The binder covered a surface of the DnaD domain protein from an Erysipelotrichaceae bacterium where helices, strands and their connecting loops present a mixture of nonpolar and polar side chains. It was a 73-residue minibinder, and each new design was made from, and compared with, the best one so far, called the working design. All structures and changes in binding were computed, and none was checked by experiment.

Target sequence: MSKWYEEAHIDQRIWVLDHLGTLNLSAEEALTALELVHFNDLKRHISLDSLSKASGLSLEKIDKAMAGLSRKGYLIIKINKQEVAYIIDGLFEDKTILTSDSDLIDLYQKEFKRTLSSTEMDKINDWLTRVDRAFIVHALREALMHNKVNFTYIDRILAQWQKDKTTIEQLNEGKRNTN

Starting binder sequence: NEEEEEKEEEKISKKLIKKIEKLLKKLKEKSSDKEIIDNFEERFRNLKKKPPGGTLFLLYDLVSQLFRALAKQ

In silico complex, binder last:
Amino acid sequence: MSKWYEEAHIDQRIWVLDHLGTLNLSAEEALTALELVHFNDLKRHISLDSLSKASGLSLEKIDKAMAGLSRKGYLIIKINKQEVAYIIDGLFEDKTILTSDSDLIDLYQKEFKRTLSSTEMDKINDWLTRVDRAFIVHALREALMHNKVNFTYIDRILAQWQKDKTTIEQLNEGKRNTN
Amino acid sequence: NEEEEEKEEEKISKKLIKKIEKLLKKLKEKSSDKEIIDNFEERFRNLKKKPPGGTLFLLYDLVSQLFRALAKQ
């Protein structure tokens, strides 16, 4: 496992539910995405009929929702080894261009499962003066991967990446060095 | 750009249609179950009549079901 969202303690369905507001999904797209995540997690065969029964959506609405998910870069459909794979990893891998510092704080609060103190928000703002926002998002994901979601650990990750001169491209490819 | 997106979908659809044709040919060669073959052919014919842009997943689903049918042979 090289991806943070594939770790056994991460519930991908819960994560999607907690982040719907930032994924820019219609209602039908959200239902379809949740069912795809769910079916893939259970290794359940994906068909129009099974998705329609599970979601309550018509076949036409599922088709349109999948087209929308694909256009947004969330869904990739591949034919592999005489099998059709519905790859929805884009929900988790999207380089979130968090357009504001409040989006970053909201992301942290969701993953910490509480509001942040003013000291903690100041810590994030301090990091933003020194590193690209993408590092701060990746550091949170690394903490999630190791089940060590706390500011001390994240600060250590960021410091280590600075010392190692780790690039965003390396983090996007999963070439990380964390303790 | 909607025009470029529609062209890309049409290209993918044409590739899927060719794939379905090949898979159906294989199924006809390997299966004696005429009822299953006729069902797939009817579904494929109906998909080809639909306008582009609303059928892409339906084509993928038909490919998936043809793979499953071939695996049972």
């Amino acid at each position: 496992m090289s991806k943070w969202y594939e770790e056994a303690h991460i519930d991908q369905r819960i994560w999607v539910l907690d982040h719907l507001g930032t994924l820019n999904l219609s209602a039908e797209e959200a239902l379809t995405a949740l069912e795809l995540v769910h079916f893939n997690d259970l290794k359940r065969h994906i068909s129009l009929d099974s998705l329609s029964k599970a979601s309550g959506l018509s076949l036409e609405k599922i088709d349109k929702a999948m087209a929308g998910l694909s256009r947004k870069g969330y869904l990739i459909i591949k034919i592999n080894k005489q099998e059709v794979a519905y790859i929805i990893d884009g929900l988790f891998e999207d380089k979130t261009i968090l357009t504001s510092d409040s989006d970053l704080i909201d992301l942290y609060q969701k993953e910490f499962k509480r509001t942040l103190s003013s000291t903690e928000m100041d810590k994030i703002n301090d990091w933003l003066t020194r590193v690209d926002r993408a590092f701060i998002v990746h550091a949170l994901r690394e903490a999630l991967m190791h089940n060590k979601v706390n500011f001390t650990y994240i600060d250590r990750i960021l410091a280590q990446w600075q010392k190692d001169k780790t690039t965003i491209e390396q983090l996007n490819e999963g070439k990380r060095n964390t303790n | 750009n909607e025009e470029e997106e529609e062209k890309e979908e049409e290209k993918i659809s044409k590739k899927l249609i060719k794939k379905i044709e090949k898979l159906l040919k294989k199924l006809k060669e390997k299966s004696s179950d005429k009822e299953i073959i006729d069902n797939f052919e009817e579904r494929f014919r109906n998909l080809k009549k639909k306008p582009p842009g609303g059928t892409l997943f339906l084509l993928y689903d038909l490919v998936s079901q043809l793979f499953r049918a071939l695996a049972k042979q």

In the starting model, the binder's third helix supplied most of the interface. Binder T55 and F57 hydrogen-bonded through their backbones to target D63, and the F57 ring lay among target L48, I62, D63, M66 and Y86. Binder L58 and D61 met target L48, binder Y60 met target I77, and binder V63, S64 and F67 gathered around target V84. Binder R68 hydrogen-bonded to target H45, while E5, on the binder's first helix, rested against target R71.

Design 1 carried D61F in the third helix, replacing an aspartate that lay against target L48 and hydrogen-bonded to its backbone. The predicted verdict was much weaker binding. The variant could not be placed reliably on the target, so its contacts were unknown. Phenylalanine cannot make the aspartate's hydrogen bond, and its ring may also have been too large for the site.

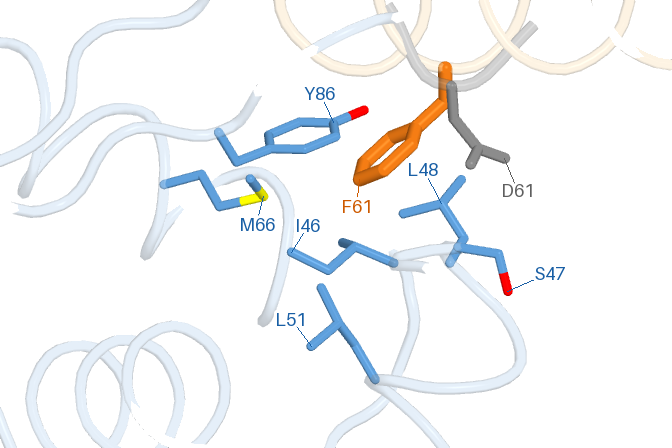
Binder mutation D61F near target S47, L48 and Y86, with the old side chain in gray, the new one in orange and target residues in blue. Each close-up shows one of several predicted models, with close polar atoms joined by dashes; the text follows the consensus of the predictions, so the two can differ.

Design 2 exchanged the same aspartate, the partner of the target L48 backbone, for tyrosine (D61Y). The computed outlook for binding was strongly negative, and no dependable arrangement of the complex emerged. Tyrosine can hydrogen-bond, but its hydroxyl sits at the far end of a rigid ring, probably well beyond the point that the carboxylate had occupied.

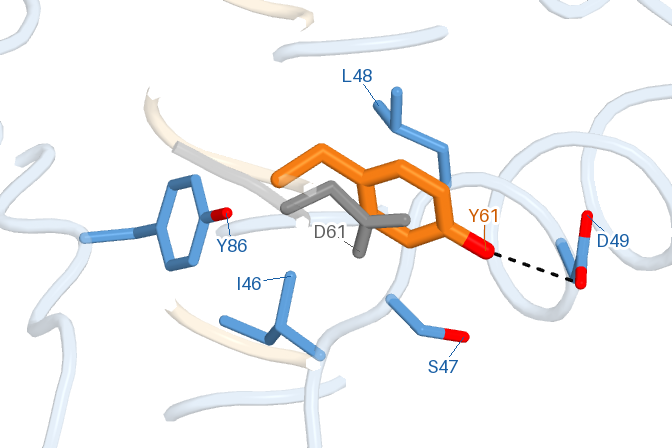
Binder mutation D61Y near target S47, L48, D49 and Y86.

Design 3 introduced S64W one turn further along the helix, where the serine sat against target V84. With this mutation, predicted affinity fell sharply. The modelling gave no trustworthy docking position. A plausible explanation was that the helix passed too close to the target strand to admit an indole ring.

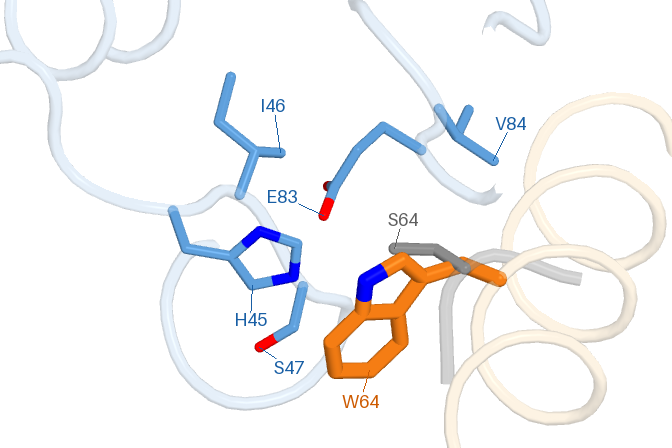
Binder mutation S64W beside target H45, I46, E83 and V84.

In design 4, S64I put isoleucine in place of the serine facing target V84. Modelled binding dropped steeply, and the binder's placement was again uncertain. Although isoleucine is chemically a natural partner for valine, it branches close to the backbone and may have needed more room than this position offered.

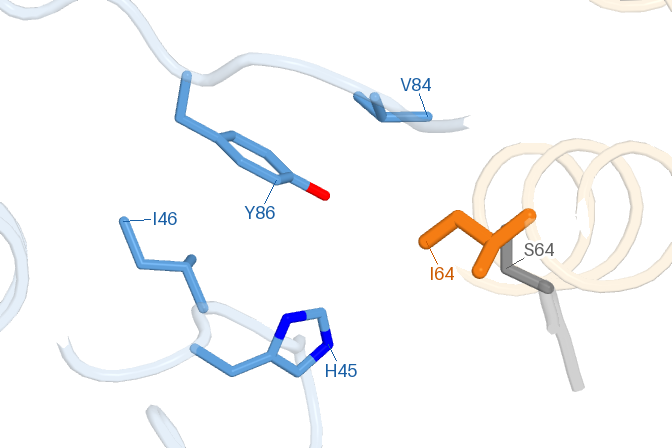
Binder mutation S64I with target H45, I46, V84 and Y86.

Design 5 made the mutation D61L at the aspartate that touched and hydrogen-bonded to target L48. The predicted consequence for complex formation was a large loss, with no reliable bound geometry. Leucine resembles aspartate in shape but is nonpolar, which suggested that the polar interaction mattered here in addition to size.

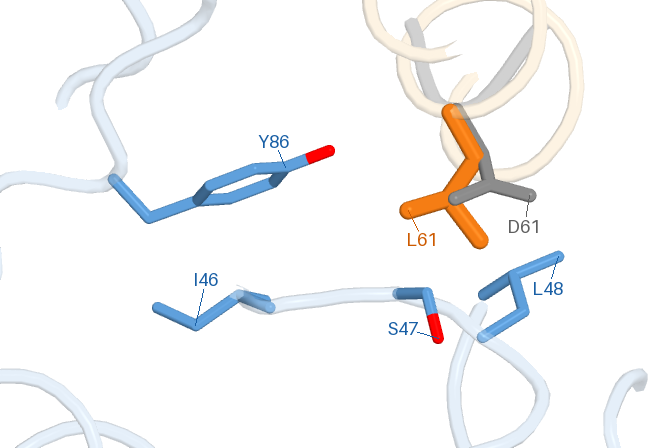
Binder mutation D61L, overlaid on the earlier design's pose, near target I46, S47, L48 and Y86.

Design 6 combined D61E with F67Y. Binder D61 had bonded to the target L48 backbone, and binder F67 had lain across target I79, Q82, E83 and V84. By calculation, the pair appeared to hurt binding. E61 touched target S47 without making the L48 bond, and Y67 retained only target I79 and Q82. Binder K19 gained contact with target I79, while binder V63 parted from target V84. The longer glutamate may have misplaced its carboxylate, but the effects of the two mutations could not be separated.

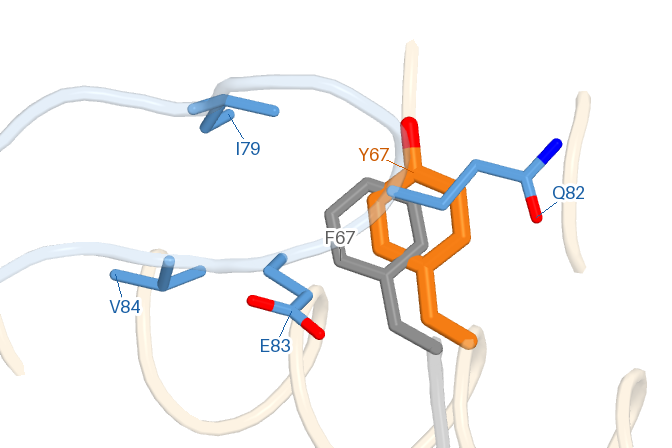
Binder mutation F67Y against target I79, Q82, E83 and V84.

Design 7 placed G54N in the loop preceding the third helix, where the glycine only grazed target D63. Predicted binding was about steady, and the starting sequence remained the working design. The asparagine was similarly peripheral to target D63, so its amide apparently found no useful partner.

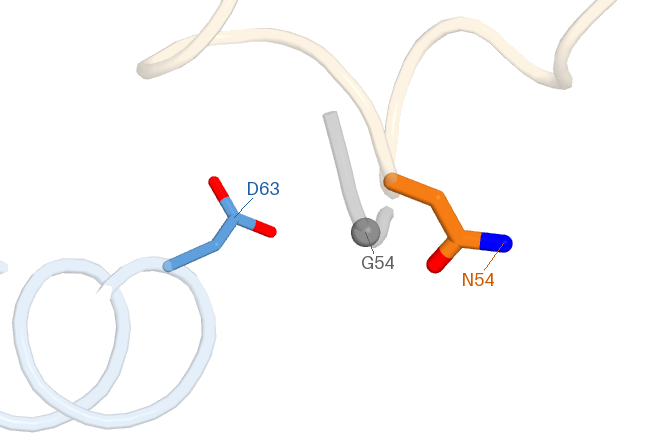
Binder mutation G54N next to target D63.

Design 8 carried V63L, lengthening a third-helix side chain that rested on target V84. The computed outlook was positive, and this became the working design. The leucine kept the V84 contact and also reached target I79. Further away, the backbone of binder L56 gained a hydrogen bond to target D63, and binder F57 added contacts with target S70 and L75. Leucine's greater reach probably covered the nonpolar face of the strands more fully, and may have helped seat the whole helix.

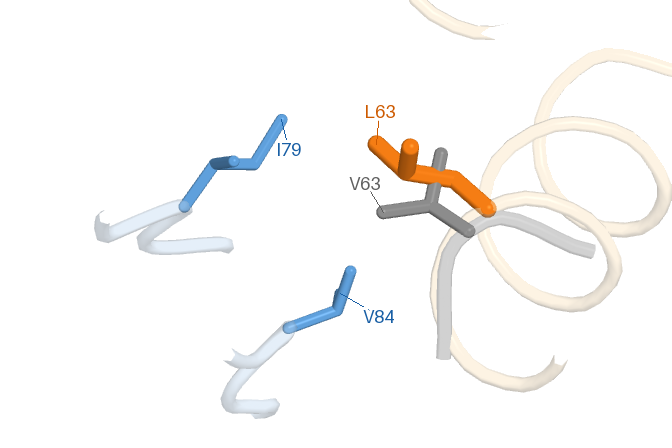
Binder mutation V63L facing target I79 and V84.

Design 9 added E5Y in the first helix, where the working design's glutamate lay against target R71 and formed a salt bridge with it. With E5Y, predicted affinity rose, and the mutation was carried forward alongside V63L. The tyrosine lay against the same arginine and hydrogen-bonded to its backbone. An aromatic ring offers a broad surface to an arginine side chain, and this, with the new bond, seemed to outweigh the lost charge pair.

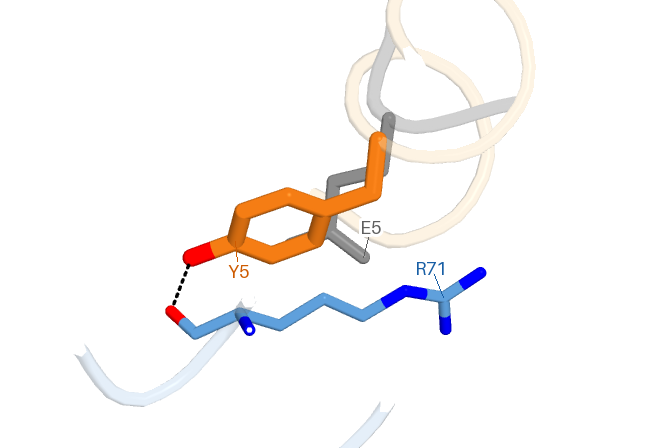
Binder mutation E5Y beside target R71.

Design 10 used D61S to shorten the residue that hydrogen-bonded to the backbone of target L48. Given this mutation, modelled binding dropped substantially. The serine still touched L48 but made no hydrogen bond to it, and binder F57 lost contact with target S70, L75 and Y86. Serine was probably too short to bridge the gap. Since a smaller residue also fared poorly, crowding alone was unlikely to explain the results at this position.

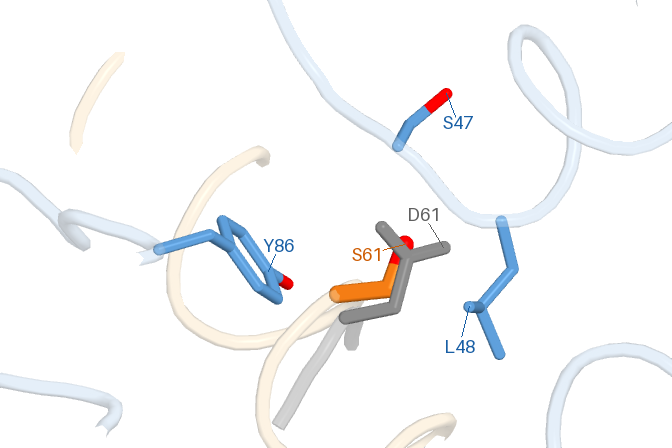
Binder mutation D61S near target S47, L48 and Y86.

Design 11 substituted leucine for the serine adjoining target V84 (S64L). The expected effect on complex formation was a large loss, and the binder could not be positioned with any certainty. Leucine is well suited to helices and lacks isoleucine's branch next to the backbone. Added bulk, shared by all three replacements, was therefore the simplest explanation, although a role for the serine hydroxyl was not excluded.

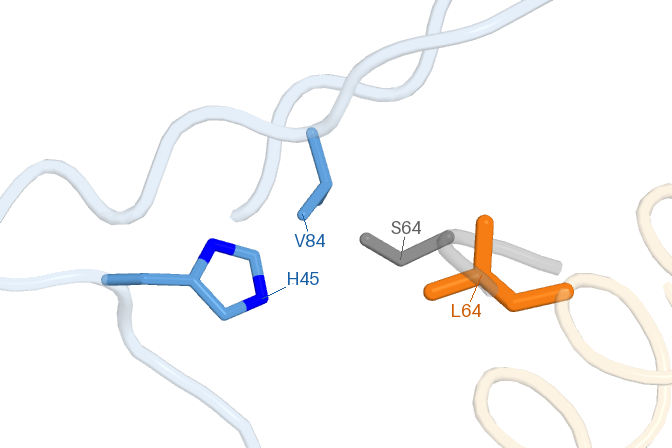
Binder mutation S64L with target H45 and V84.

Design 12 introduced E6W at a first-helix glutamate that made only marginal contact with target R71. In the prediction, it appeared to hurt binding severely. The tryptophan also stayed at the margin, but binder Y5 lost its hydrogen bond to the target R71 backbone, binder E9 lost its salt bridge to that arginine, and binder L56 lost its backbone bond to target D63. The effect thus seemed indirect, perhaps through a shift in how the helices met the target.

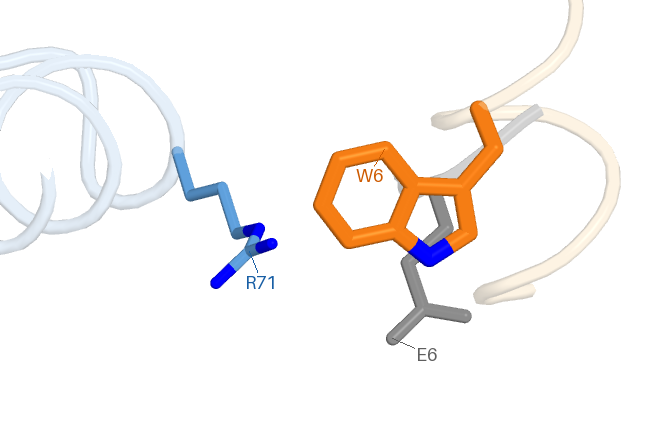
Binder mutation E6W near target R71.

Design 13 carried F57M near the start of the third helix. The phenylalanine had contacted target D63, M66, A67, S70, L75, I77 and Y86, with a backbone hydrogen bond to D63. The predicted verdict was little change, and the working design kept F57. Methionine preserved that bond and reached target L48, but gave up S70, L75 and Y86. The bond from binder L56 to target D63 and the contact of binder Y60 with target Y86 also disappeared. A flexible nonpolar chain apparently filled enough of this patch to compensate.

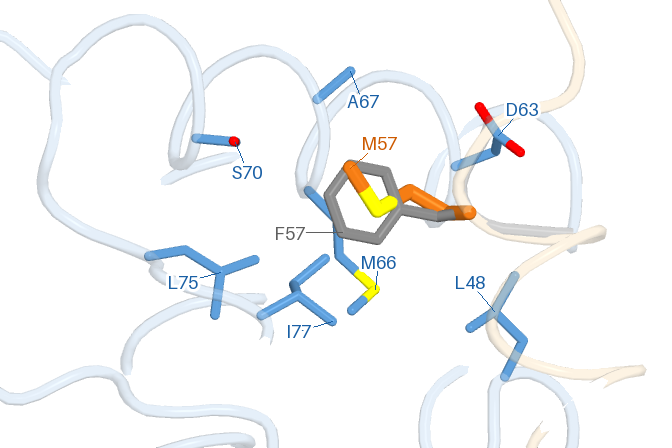
Binder mutation F57M among target L48, D63, M66, A67 and I77.

Design 14 changed the neighboring leucine, whose backbone hydrogen-bonded to target D63, to phenylalanine (L56F). The modelled outlook was strongly unfavorable. F56 scarcely met D63, binder F57 lost target S70, and the hydrogen bond and salt bridge from binder Y5 and E9 to target R71 were absent. Because the original contact came from the backbone, the ring probably acted by disturbing the binder's own packing or its seating on the target.

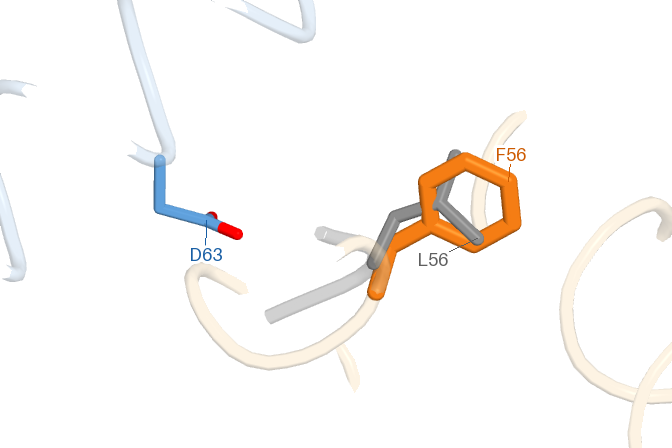
Binder mutation L56F next to target D63.

Design 15 paired F67L with A71N toward the end of the third helix. Binder F67 had covered target I79, K81, Q82, E83 and V84, whereas binder A71 had no consistent contact with the target. With both mutations, computed affinity rose, and both joined the working design. L67 touched only target Q82 and E83, while N71 hydrogen-bonded to the backbone and side chain of Q82. An amide can both donate and accept hydrogen bonds, which plausibly suited this polar loop, but neither mutation was tested alone and the gain belonged to the pair.

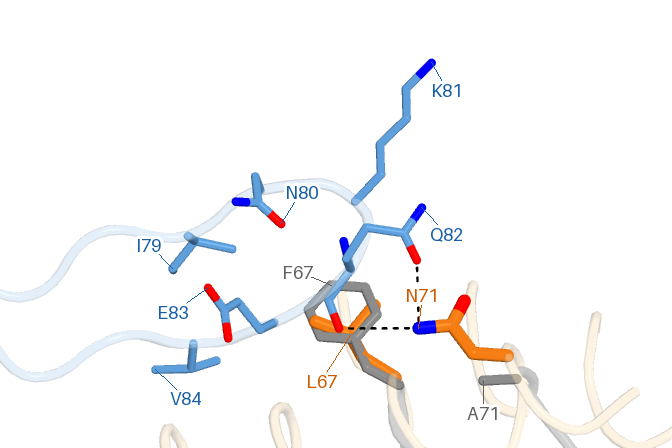
Binder mutations F67L and A71N along target residues I79 to V84.

Design 16 combined E6D and F57M. Binder E6 had just brushed target R71, and binder F57 had occupied the patch around target M66, L75, I77 and Y86. Predicted binding dropped. D6 remained at the fringe of R71, and M57 again gained target L48 while losing S70, L75 and Y86. Binder L58 no longer packed against target D63, nor binder Y60 against target Y86. The earlier neutrality of F57M cast suspicion on E6D, but the working design had since changed, leaving the cause unresolved.

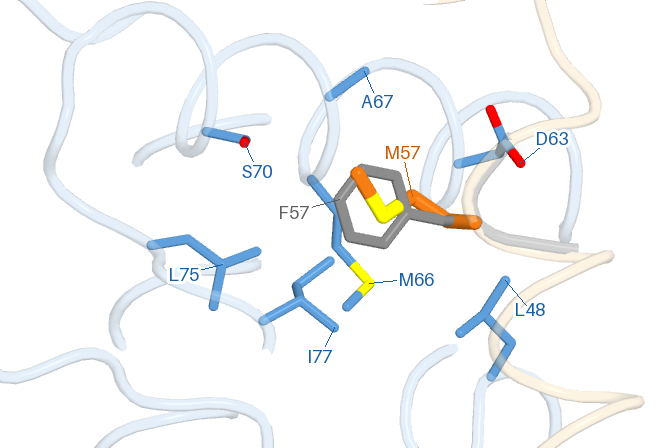
Binder mutation F57M in design 16, with target L48, M66, S70, L75 and I77.

Design 17 joined E2I, at a first-helix residue in glancing contact with target R71, to F57M, at the ring lying across target M66 and its neighbors. The computed consequence for complex formation was a loss. I2 hardly engaged R71, and M57 contacted only target D63, M66, A67 and I77, keeping its backbone bond. Binder L56 lost its bond to target D63, binder L58 its packing there, and binder Y60 its contact with target Y86. Looser packing at the start of the third helix may have contributed, although neither mutation could be blamed individually.

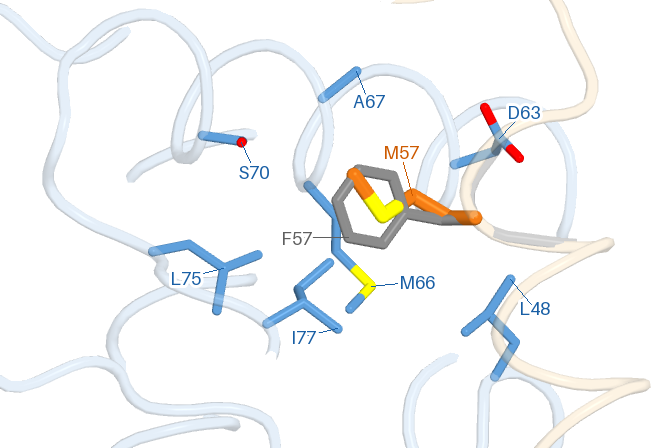
Binder mutation F57M in design 17, with target D63, M66, A67 and I77.

Design 18 carried L56A, trimming the side chain of a residue whose backbone bonded to target D63. The mutation seemed to weaken predicted binding and was not kept. Alanine preserved the backbone bond, but binder Y5 lost its hydrogen bond to the target R71 backbone. The local contacts did not explain the result. Taken with L56F, it suggested that leucine's size helped hold the binder's helices in place.

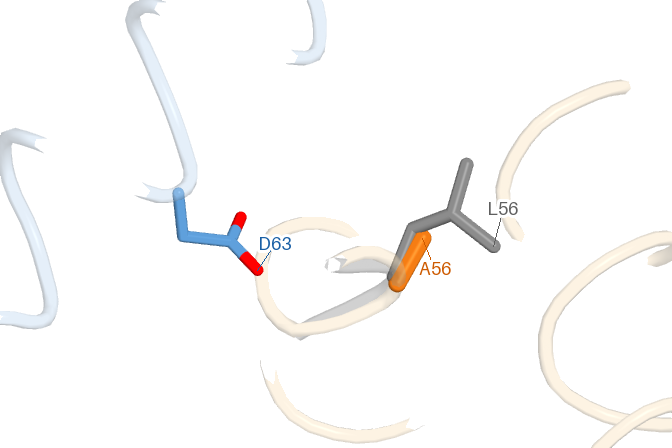
Binder mutation L56A beside target D63.

The best design overall was design 15, which carried E5Y, V63L, F67L and A71N. It was predicted to bind far better than the starting sequence, and its interface was modelled with confidence.

Final binder sequence: NEEEYEKEEEKISKKLIKKIEKLLKKLKEKSSDKEIIDNFEERFRNLKKKPPGGTLFLLYDLLSQLLRALNKQ

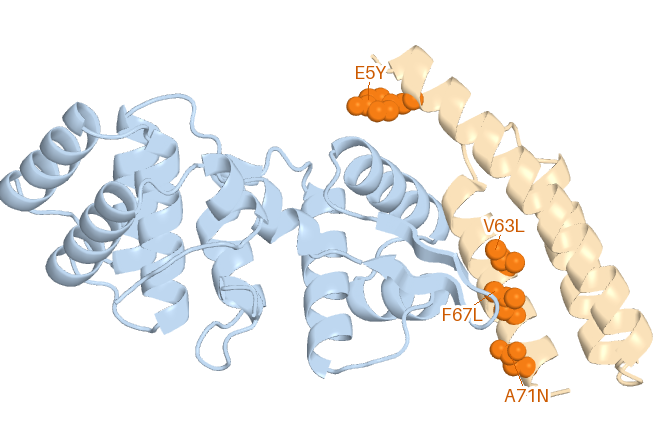
The whole final complex, with the target in pale blue, the binder in pale orange and the side chains of E5Y, V63L, F67L and A71N as orange spheres.

The predictions favored a binder helix with polar anchors flanking and interspersed among its nonpolar contacts. At its start, the backbones of binder L56, F57 and L58 bonded to target D63, while a large nonpolar residue at position 57 covered the patch around target M66. Phenylalanine served there, and methionine alone brought no advantage. In the middle, binder Y60 lay across target I77, I79, V84 and Y86, leucine was preferred over valine at binder position 63 to span target I79 and V84, and aspartate at position 61 reached the target L48 backbone. At the far end, binder L67 and N71 were favored as a pair against the target loop around Q82. On the first helix, tyrosine at position 5 engaged target R71, accompanied by a salt bridge from binder E9. The predictions argued against replacing binder D61, putting a bulky nonpolar residue in place of binder S64, exchanging binder L56 for a ring or a much smaller side chain, and placing tryptophan at binder position 6.